# Shaping a minibinder against a DUF4258 domain-containing protein

The target was a DUF4258 domain-containing protein from Eubacteriales, possibly a single domain of it.

Target sequence: MNELTLEQIISLATNTANIVMSAHANKQCLKREINAEDILETLLKGSIIEQYPTDFPFPSCLMLGFTSKHKPMHVCCAIGDNKLWIITAYYPTEEKWESDYKTRKAVKNNDLFIL

Starting minibinder: QRIEDGNMTPRQRELAEAVVAALPDAIVRPGQKKSPDADDNEDDIPYWLFVEYREDGEPRSFIVDAN

Folding the sequences together gives this model.
Amino acid sequence: MNELTLEQIISLATNTANIVMSAHANKQCLKREINAEDILETLLKGSIIEQYPTDFPFPSCLMLGFTSKHKPMHVCCAIGDNKLWIITAYYPTEEKWESDYKTRKAVKNNDLFIL
Amino acid sequence: QRIEDGNMTPRQRELAEAVVAALPDAIVRPGQKKSPDADDNEDDIPYWLFVEYREDGEPRSFIVDAN
Repeated sequence: MNELTLEQIISLATNTANIVMSAHANKQCLKREINAEDILETLLKGSIIEQYPTDFPFPSCLMLGFTSKHKPMHVCCAIGDNKLWIITAYYPTEEKWESDYKTRKAVKNNDLFIL
Repeated sequence: QRIEDGNMTPRQRELAEAVVAALPDAIVRPGQKKSPDADDNEDDIPYWLFVEYREDGEPRSFIVDAN
């Protein structure tokens, strides 16, 4: 099964030497002012809200966590080669996410309603 | 051929070319992922390179990242 579990993520994140920030994730965190401590808190105490088991080269998931100032944040990570790879991170908005920040809003346009 | 087409940054392309120069049998594939917050039509995020090669006839692999 290619789905990630909280146990796998927590086990790796407990030793930060196992966490690898992708170049993309580093650039986005700098741009978005996301600090490493909030990412680590999300990995250790957050919840998995989506699974991407067919991602290449490694399966990945989306996690929901909260900053020290209680702001919701999303962290996308993958597990492979005994490492926890951080693909990206961002602050979700209510434009695309319901107020729980784990349920995607339906896409609306003039021609059709897409769920 | 030895570097699969993908949405690579110039730095990732440079690293991929260095890998194939150093490892004659290597095939380099970009790891790509749409941001979960992205629209369906946005480009994938090229965030690492997956390298496959042979050593003494045995398949080997590793990850290269621009970190």

No experiment stands behind the structures or binding outcomes described here; all are computed predictions.

## The binder's loop and neighboring strands

In the D37L/W48Q mutant, predicted recognition of the target was poorer than in the template, meaning the best design so far, here the starting sequence. In the binder's loop, D37 had rested against target Y90, with a backbone hydrogen bond to K96 and a hydrogen bond to W97. Leucine touched target Y52 and Y90 but made neither bond. On strand 2, binder W48 had lain against target P57 and W85, whereas glutamine only grazed S22, H24 and I87. The binder also sat differently, so either replacement could have been responsible. Neither was kept.

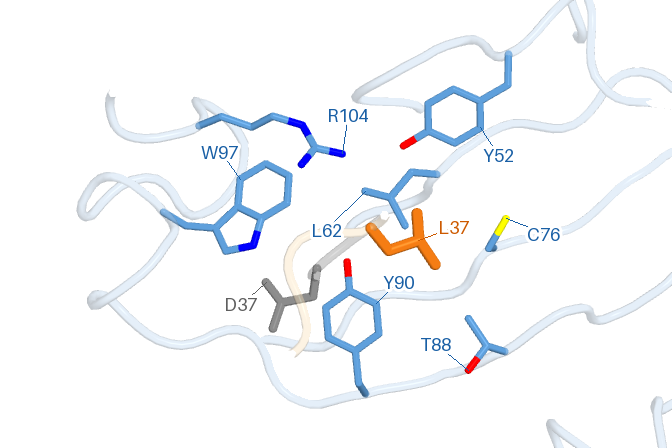
D37L near target Y52, Y90 and W97, with the old side chain in gray, the new one in orange and target residues in blue. In every panel, a dashed line is a polar contact in that particular model; only those that persist from model to model count as bonds in the text.

Next came K33Y/D37L, and the predicted call was reduced binding. Binder K33, on strand 1, had nestled against target Y52, D55 and I87 and formed a salt bridge with D55. Lysine suits such a spot because it offers a greasy stem with a positive tip. Tyrosine lacks that charge, and D37L again removed a polar loop side chain. The mutant could not be placed reliably, so its own contacts were unknown.

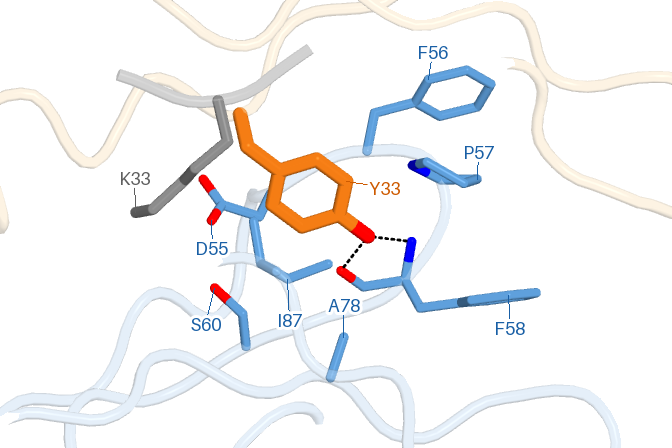
K33Y beside target D55, F56 and I87.

Incorporating F50D/I63F was predicted to reduce affinity sharply. Binder F50, on strand 2, had leaned on target F56 and P57, while I63, on strand 3, met target F58 and W85. No dependable bound arrangement emerged. Aspartate probably put a costly charge against this nonpolar patch, and phenylalanine may have been too bulky at position 63, but the effects could not be separated.

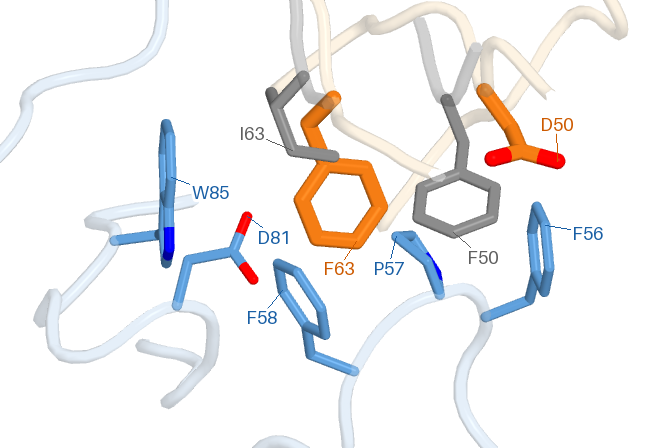
F50D and I63F laid onto the template's pose, with target F56, P57, F58 and W85.

Under A38L/I63Q, modelled binding was far worse. Binder A38, in the loop, had only brushed target K96, whereas I63 had made hydrophobic contact with target F58 and W85. The mutant's position was uncertain. A polar amide would plausibly serve those aromatic rings less well than isoleucine, though the larger loop residue may also have hurt.

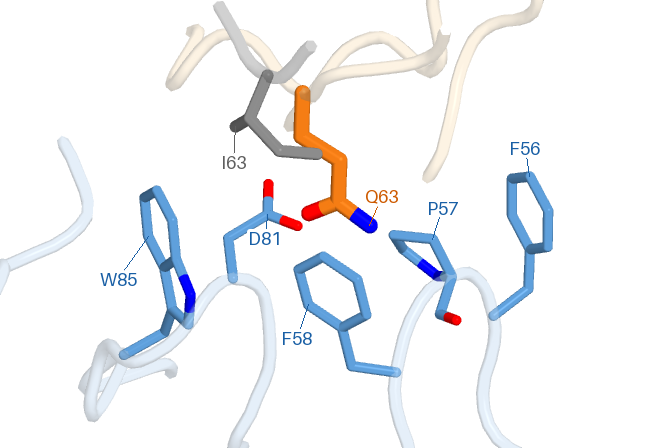
I63Q overlaid on the template's pose, near target F58 and W85.

In the P36L/D39N mutant, computed recognition was poorer than in the template. Binder P36 had tucked in among target Y52, L62, C76 and Y90, with a backbone hydrogen bond to R104, and binder D39 had formed a salt bridge with target K96. No trustworthy placement was found. Leucine gives up proline's compact, stiff ring and asparagine gives up the charge, so both may have loosened the loop's hold.

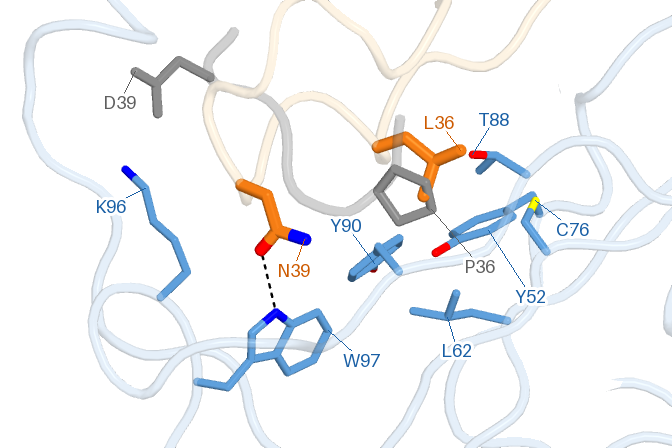
P36L and D39N among target Y52, L62, C76, Y90 and K96.

## The F56 patch and the surrounding surface

For R29K/W48R, the prediction was greatly reduced binding. The template, still the starting design, had strand 1 residue R29 against target F56 and W48 against target P57 and W85. The mutant had no well-defined bound position. Lysine kept the charge at 29 but lost arginine's flat end, which can stack on aromatic rings, while arginine at 48 probably made a poor substitute for a broad, largely nonpolar ring.

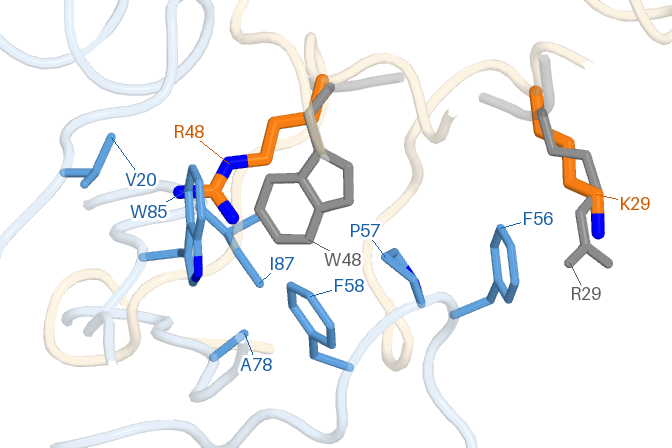
R29K and W48R superimposed on the template's pose, with target F56, P57 and W85.

Incorporating K33Y/D37K was expected to cut affinity severely. It removed the binder lysine that paired with target D55 and the aspartate that sat by target Y90, K96 and W97, and left the docking uncertain. This mutant fared worse than K33Y/D37L, from which it differed only at position 37. Repulsion between the new lysine and target K96 was a reasonable explanation for the gap.

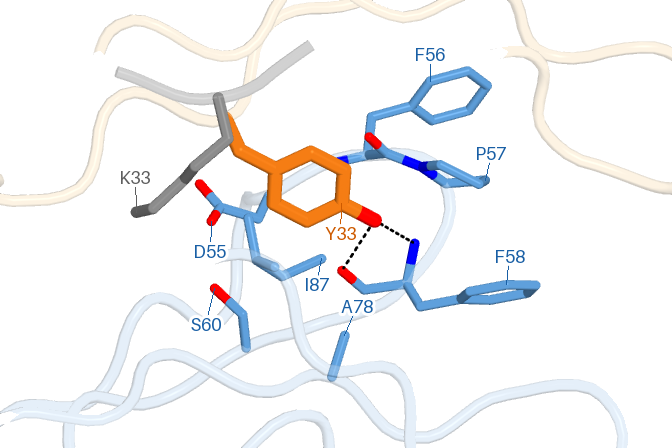
K33Y with target D55, P57, F58 and I87.

Under R29W/W48Y, predicted binding was much worse. Binder R29 had contacted target F56, and W48 had contacted target P57 and W85; the new rings could not be located with confidence. Aromatic character alone was evidently not enough. Tryptophan may have crowded position 29, or the smaller tyrosine may have covered too little at 48.

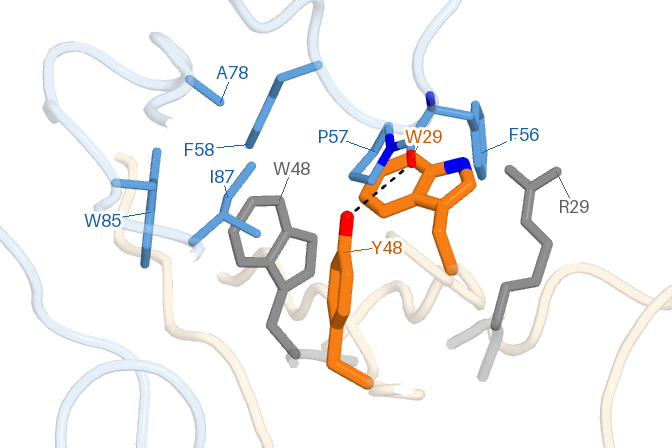
R29W and W48Y near target F56, P57 and W85.

In the Q32P/E52R mutant, modelled recognition fell far below the template's. Binder Q32 had only skimmed target F56, and binder E52 had no lasting target contact, so lost contacts did not explain the result. Both lay in strands, however, and proline lacks the backbone NH used in strand pairing. A disturbed binder sheet might account for the absence of a reliable complex, as might the charge reversal.

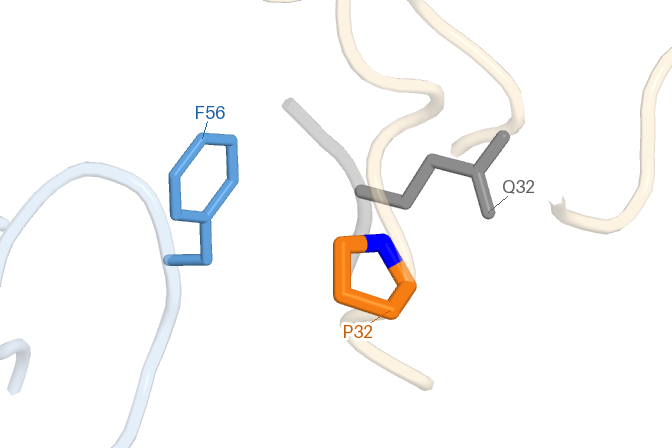
Q32P next to target F56.

The predicted call on R29G/A38L was a large loss of binding. Glycine deleted the binder side chain that had lain on target F56, and leucine enlarged a loop residue that had scarcely reached target K96. No convincing placement resulted. Glycine tends to destabilize strands, but A38L had also been part of another heavy loss, so neither could be singled out.

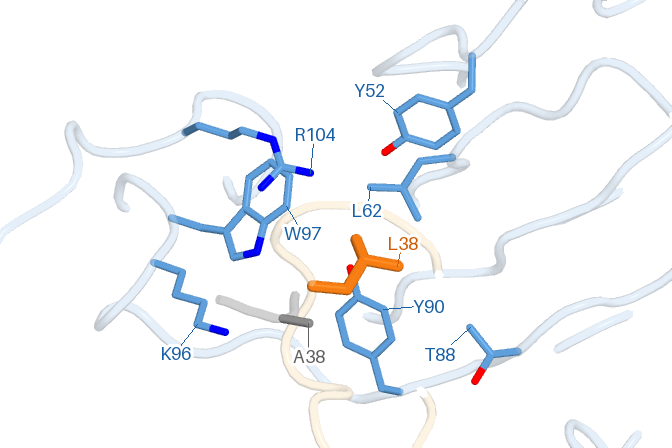
A38L in the vicinity of target Y90, K96 and W97.

Incorporating G31Y/P36M lowered the expected affinity steeply. Binder G31, on strand 1, had made only glancing contact with target F56 and P57, while P36 had fitted against target Y52, L62, C76 and Y90. The new contacts were unresolved. Methionine, like leucine before it, may have lacked the shape and rigidity that site favors, although tyrosine also added considerable bulk at 31.

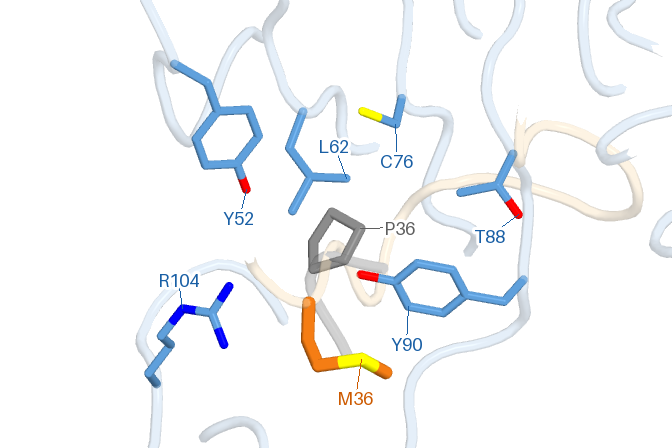
P36M placed on the template's pose, among target Y52, L62, C76 and Y90.

Under R29I/N67H, computed binding was far worse. Besides changing the residue on target F56, this altered the binder's C-terminal N67, which had touched target S22 and hydrogen-bonded to N26 and the backbone of M21. The mutant had no credible docking. Isoleucine may have lacked arginine's reach, and histidine may not have reproduced asparagine's hydrogen-bond geometry.

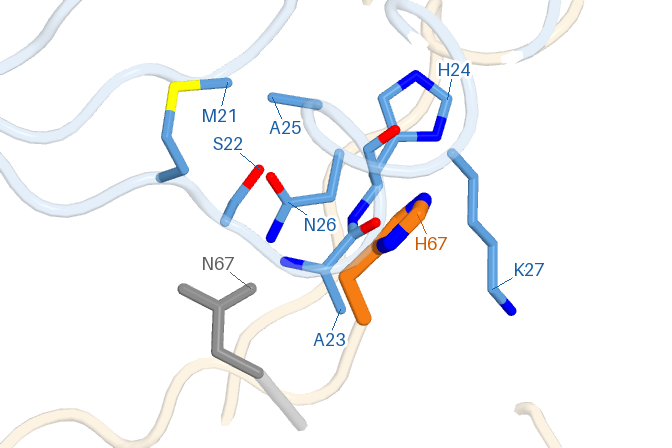
N67H laid onto the template's pose, beside target M21, S22 and N26.

In the P30Q/W48Y mutant, predicted recognition was much poorer than in the template. Binder P30, on strand 1, had hardly met target F56, so any role it had was probably structural. Tyrosine again displaced the tryptophan that lay on target P57 and W85, and again the complex was ill-defined. That suggested a preference for the larger ring, though W48Y was never tested alone. The starting design remained the template.

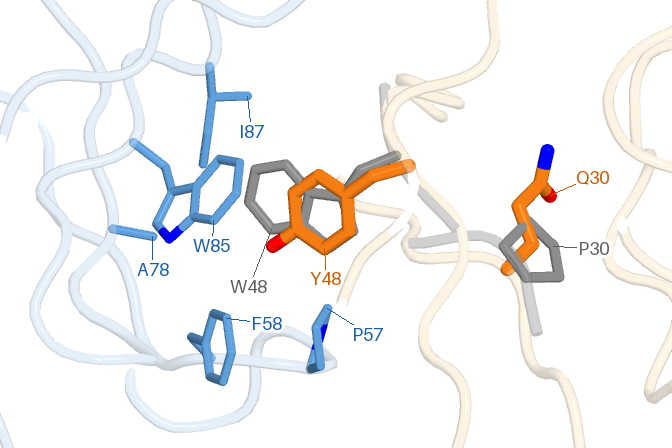
P30Q and W48Y, with target P57, W85 and I87.

## Around target H24, R32 and Y90

For D43E/P46A, the predicted call was enhanced binding. Binder position 43, in the loop, made no persistent target contact with either side chain. On strand 2, P46 had made none either, but A46 settled against target H24. Between them, the unchanged binder D44 gained a hydrogen bond to target H24 and a salt bridge with R32. Removing proline may have freed the backbone to bring D44 within reach, although a contribution from E43 could not be excluded. This mutant became the template.

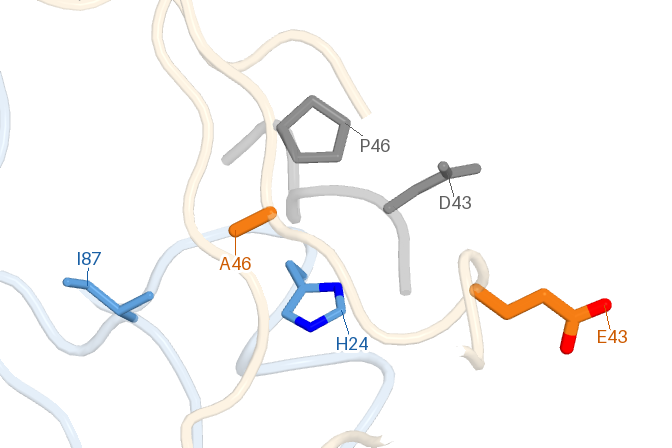
D43E and P46A, with target H24 and I87.

Incorporating P30Y/S35Q was predicted to reduce affinity relative to that new template. Binder position 30 still only grazed target F56. In the loop, S35 had lightly touched target T88 and Y90, whereas glutamine pressed against Y90 and hydrogen-bonded to R32. Binder D37 also gained packing against target K96 and W97, but D39 lost its salt bridge to K96. That bridge may have been worth more than the additions, or losing P30 may have unsettled the strand. The pair was dropped.

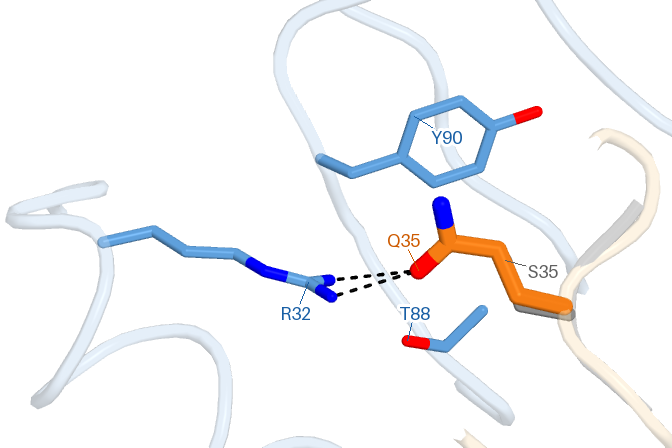
S35Q among target R32, T88 and Y90.

Under P30L/D37L, modelled binding was far worse. Leucine at binder position 30 remained as marginal to target F56 as proline had been. Leucine at 37 held on to target Y90 but lost the hydrogen bonds to K96 and W97, and a new contact between binder D65 and target S22 did not compensate. The missing bonds were the likeliest cause, consistent with every other mutant that replaced D37.

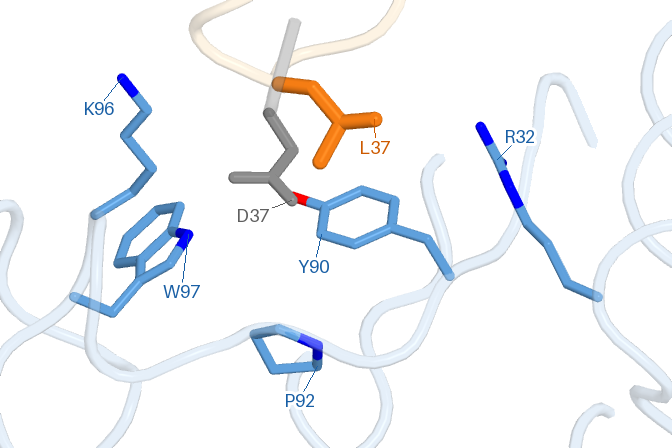
D37L beside target Y90, K96 and W97.

In the D44W/A46S mutant, predicted recognition was far poorer than in the template. Serine at binder position 46 preserved the contact with target H24. Tryptophan at 44, however, lost aspartate's hydrogen bond to H24 and its salt bridge with target R32, and found no stable partner. Binder W48 also slipped off target P57. This polar part of the target seemed to favor a complementary charge over hydrophobic bulk.

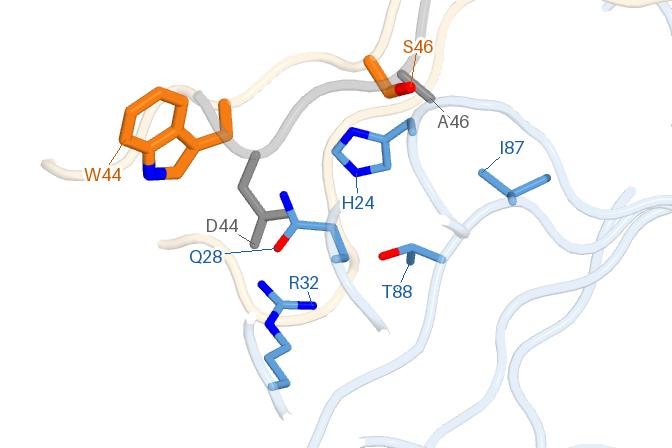
D44W and A46S near target H24, Q28 and R32.

## The binder's helix and sheet

The prediction for P10R/Y47R was enhanced binding. Neither binder position, 10 on helix 1 or 47 on strand 2, held a consistent target contact before or after. Y47 had touched target I87 in the starting design, but no longer did so steadily in the template. Direct contacts therefore did not explain the gain. The arginines might have helped by offsetting the binder's net negative charge, but that was conjecture. Both were carried forward into the template.

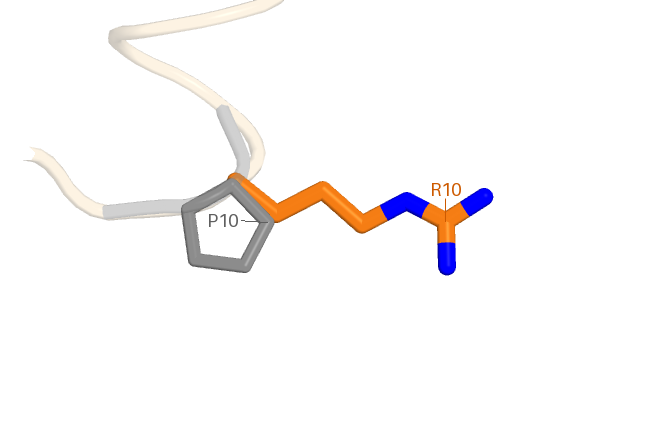
P10R on the binder, with no target residue close enough to be drawn.

Incorporating Q32P/F50Y was predicted to reduce affinity greatly. Binder Q32 had no regular target contact in this template, while F50 lay against target F56, P57 and F58. The mutant could not be positioned with any certainty. Tyrosine's hydroxyl may have been unwelcome in that nonpolar patch, but a proline in strand 1 had accompanied a large loss before and could have been enough by itself. Neither replacement was kept.

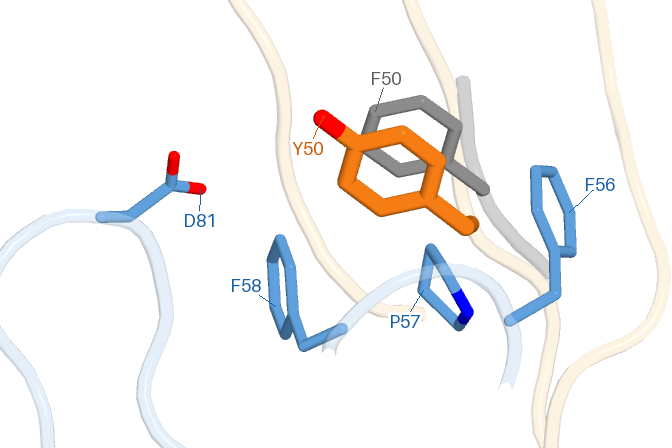
F50Y with target F56, P57 and F58.

## The interface as a whole

The best design overall carried P10R/D43E/P46A/Y47R. It was predicted to bind far better than the starting design, and its interface was modelled with confidence.

Final sequence: QRIEDGNMTRRQRELAEAVVAALPDAIVRPGQKKSPDADDNEEDIARWLFVEYREDGEPRSFIVDAN

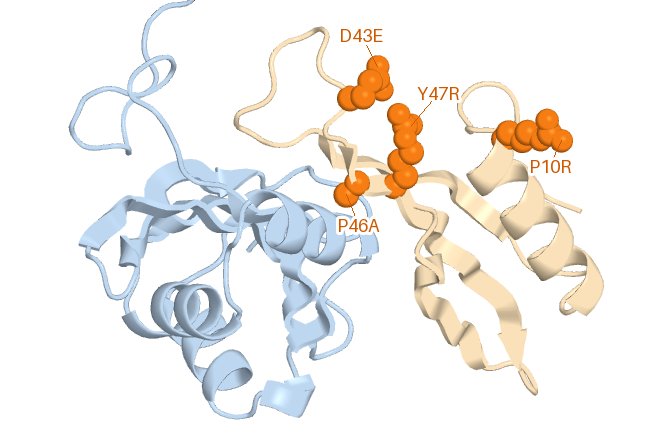
The whole final complex, with the target in pale blue, the binder in pale orange and side chains that differ from the start as orange spheres.

Because replacements came in pairs, the preferences of individual positions are inferences. On the target's hydrophobic patch of F56, P57, F58 and W85, the predictions favored closely fitting side chains from the binder's strands: tryptophan at 48, phenylalanine at 50 and isoleucine at 63, with a long arginine at 29 lying on F56. They also favored lysine at 33, pairing with target D55, and a compact proline at 36 against target Y52, L62 and C76.

In the binder's loop, the predictions favored acidic side chains: D37 at target Y90, K96 and W97, D39 at K96, and D44 at H24 and R32. A small alanine at binder position 46, introduced with E43, accompanied the engagement of D44, and binder D65 added a hydrogen bond to the backbone of target A23. Arginines at 10 and 47 were favored as a pair without steady target contact.

The predictions argued against putting charged or polar groups on the hydrophobic patch, resizing the residues that cover it, introducing proline at binder position 32 or removing it at 36, and trading the loop's salt bridges and hydrogen bonds for extra bulk.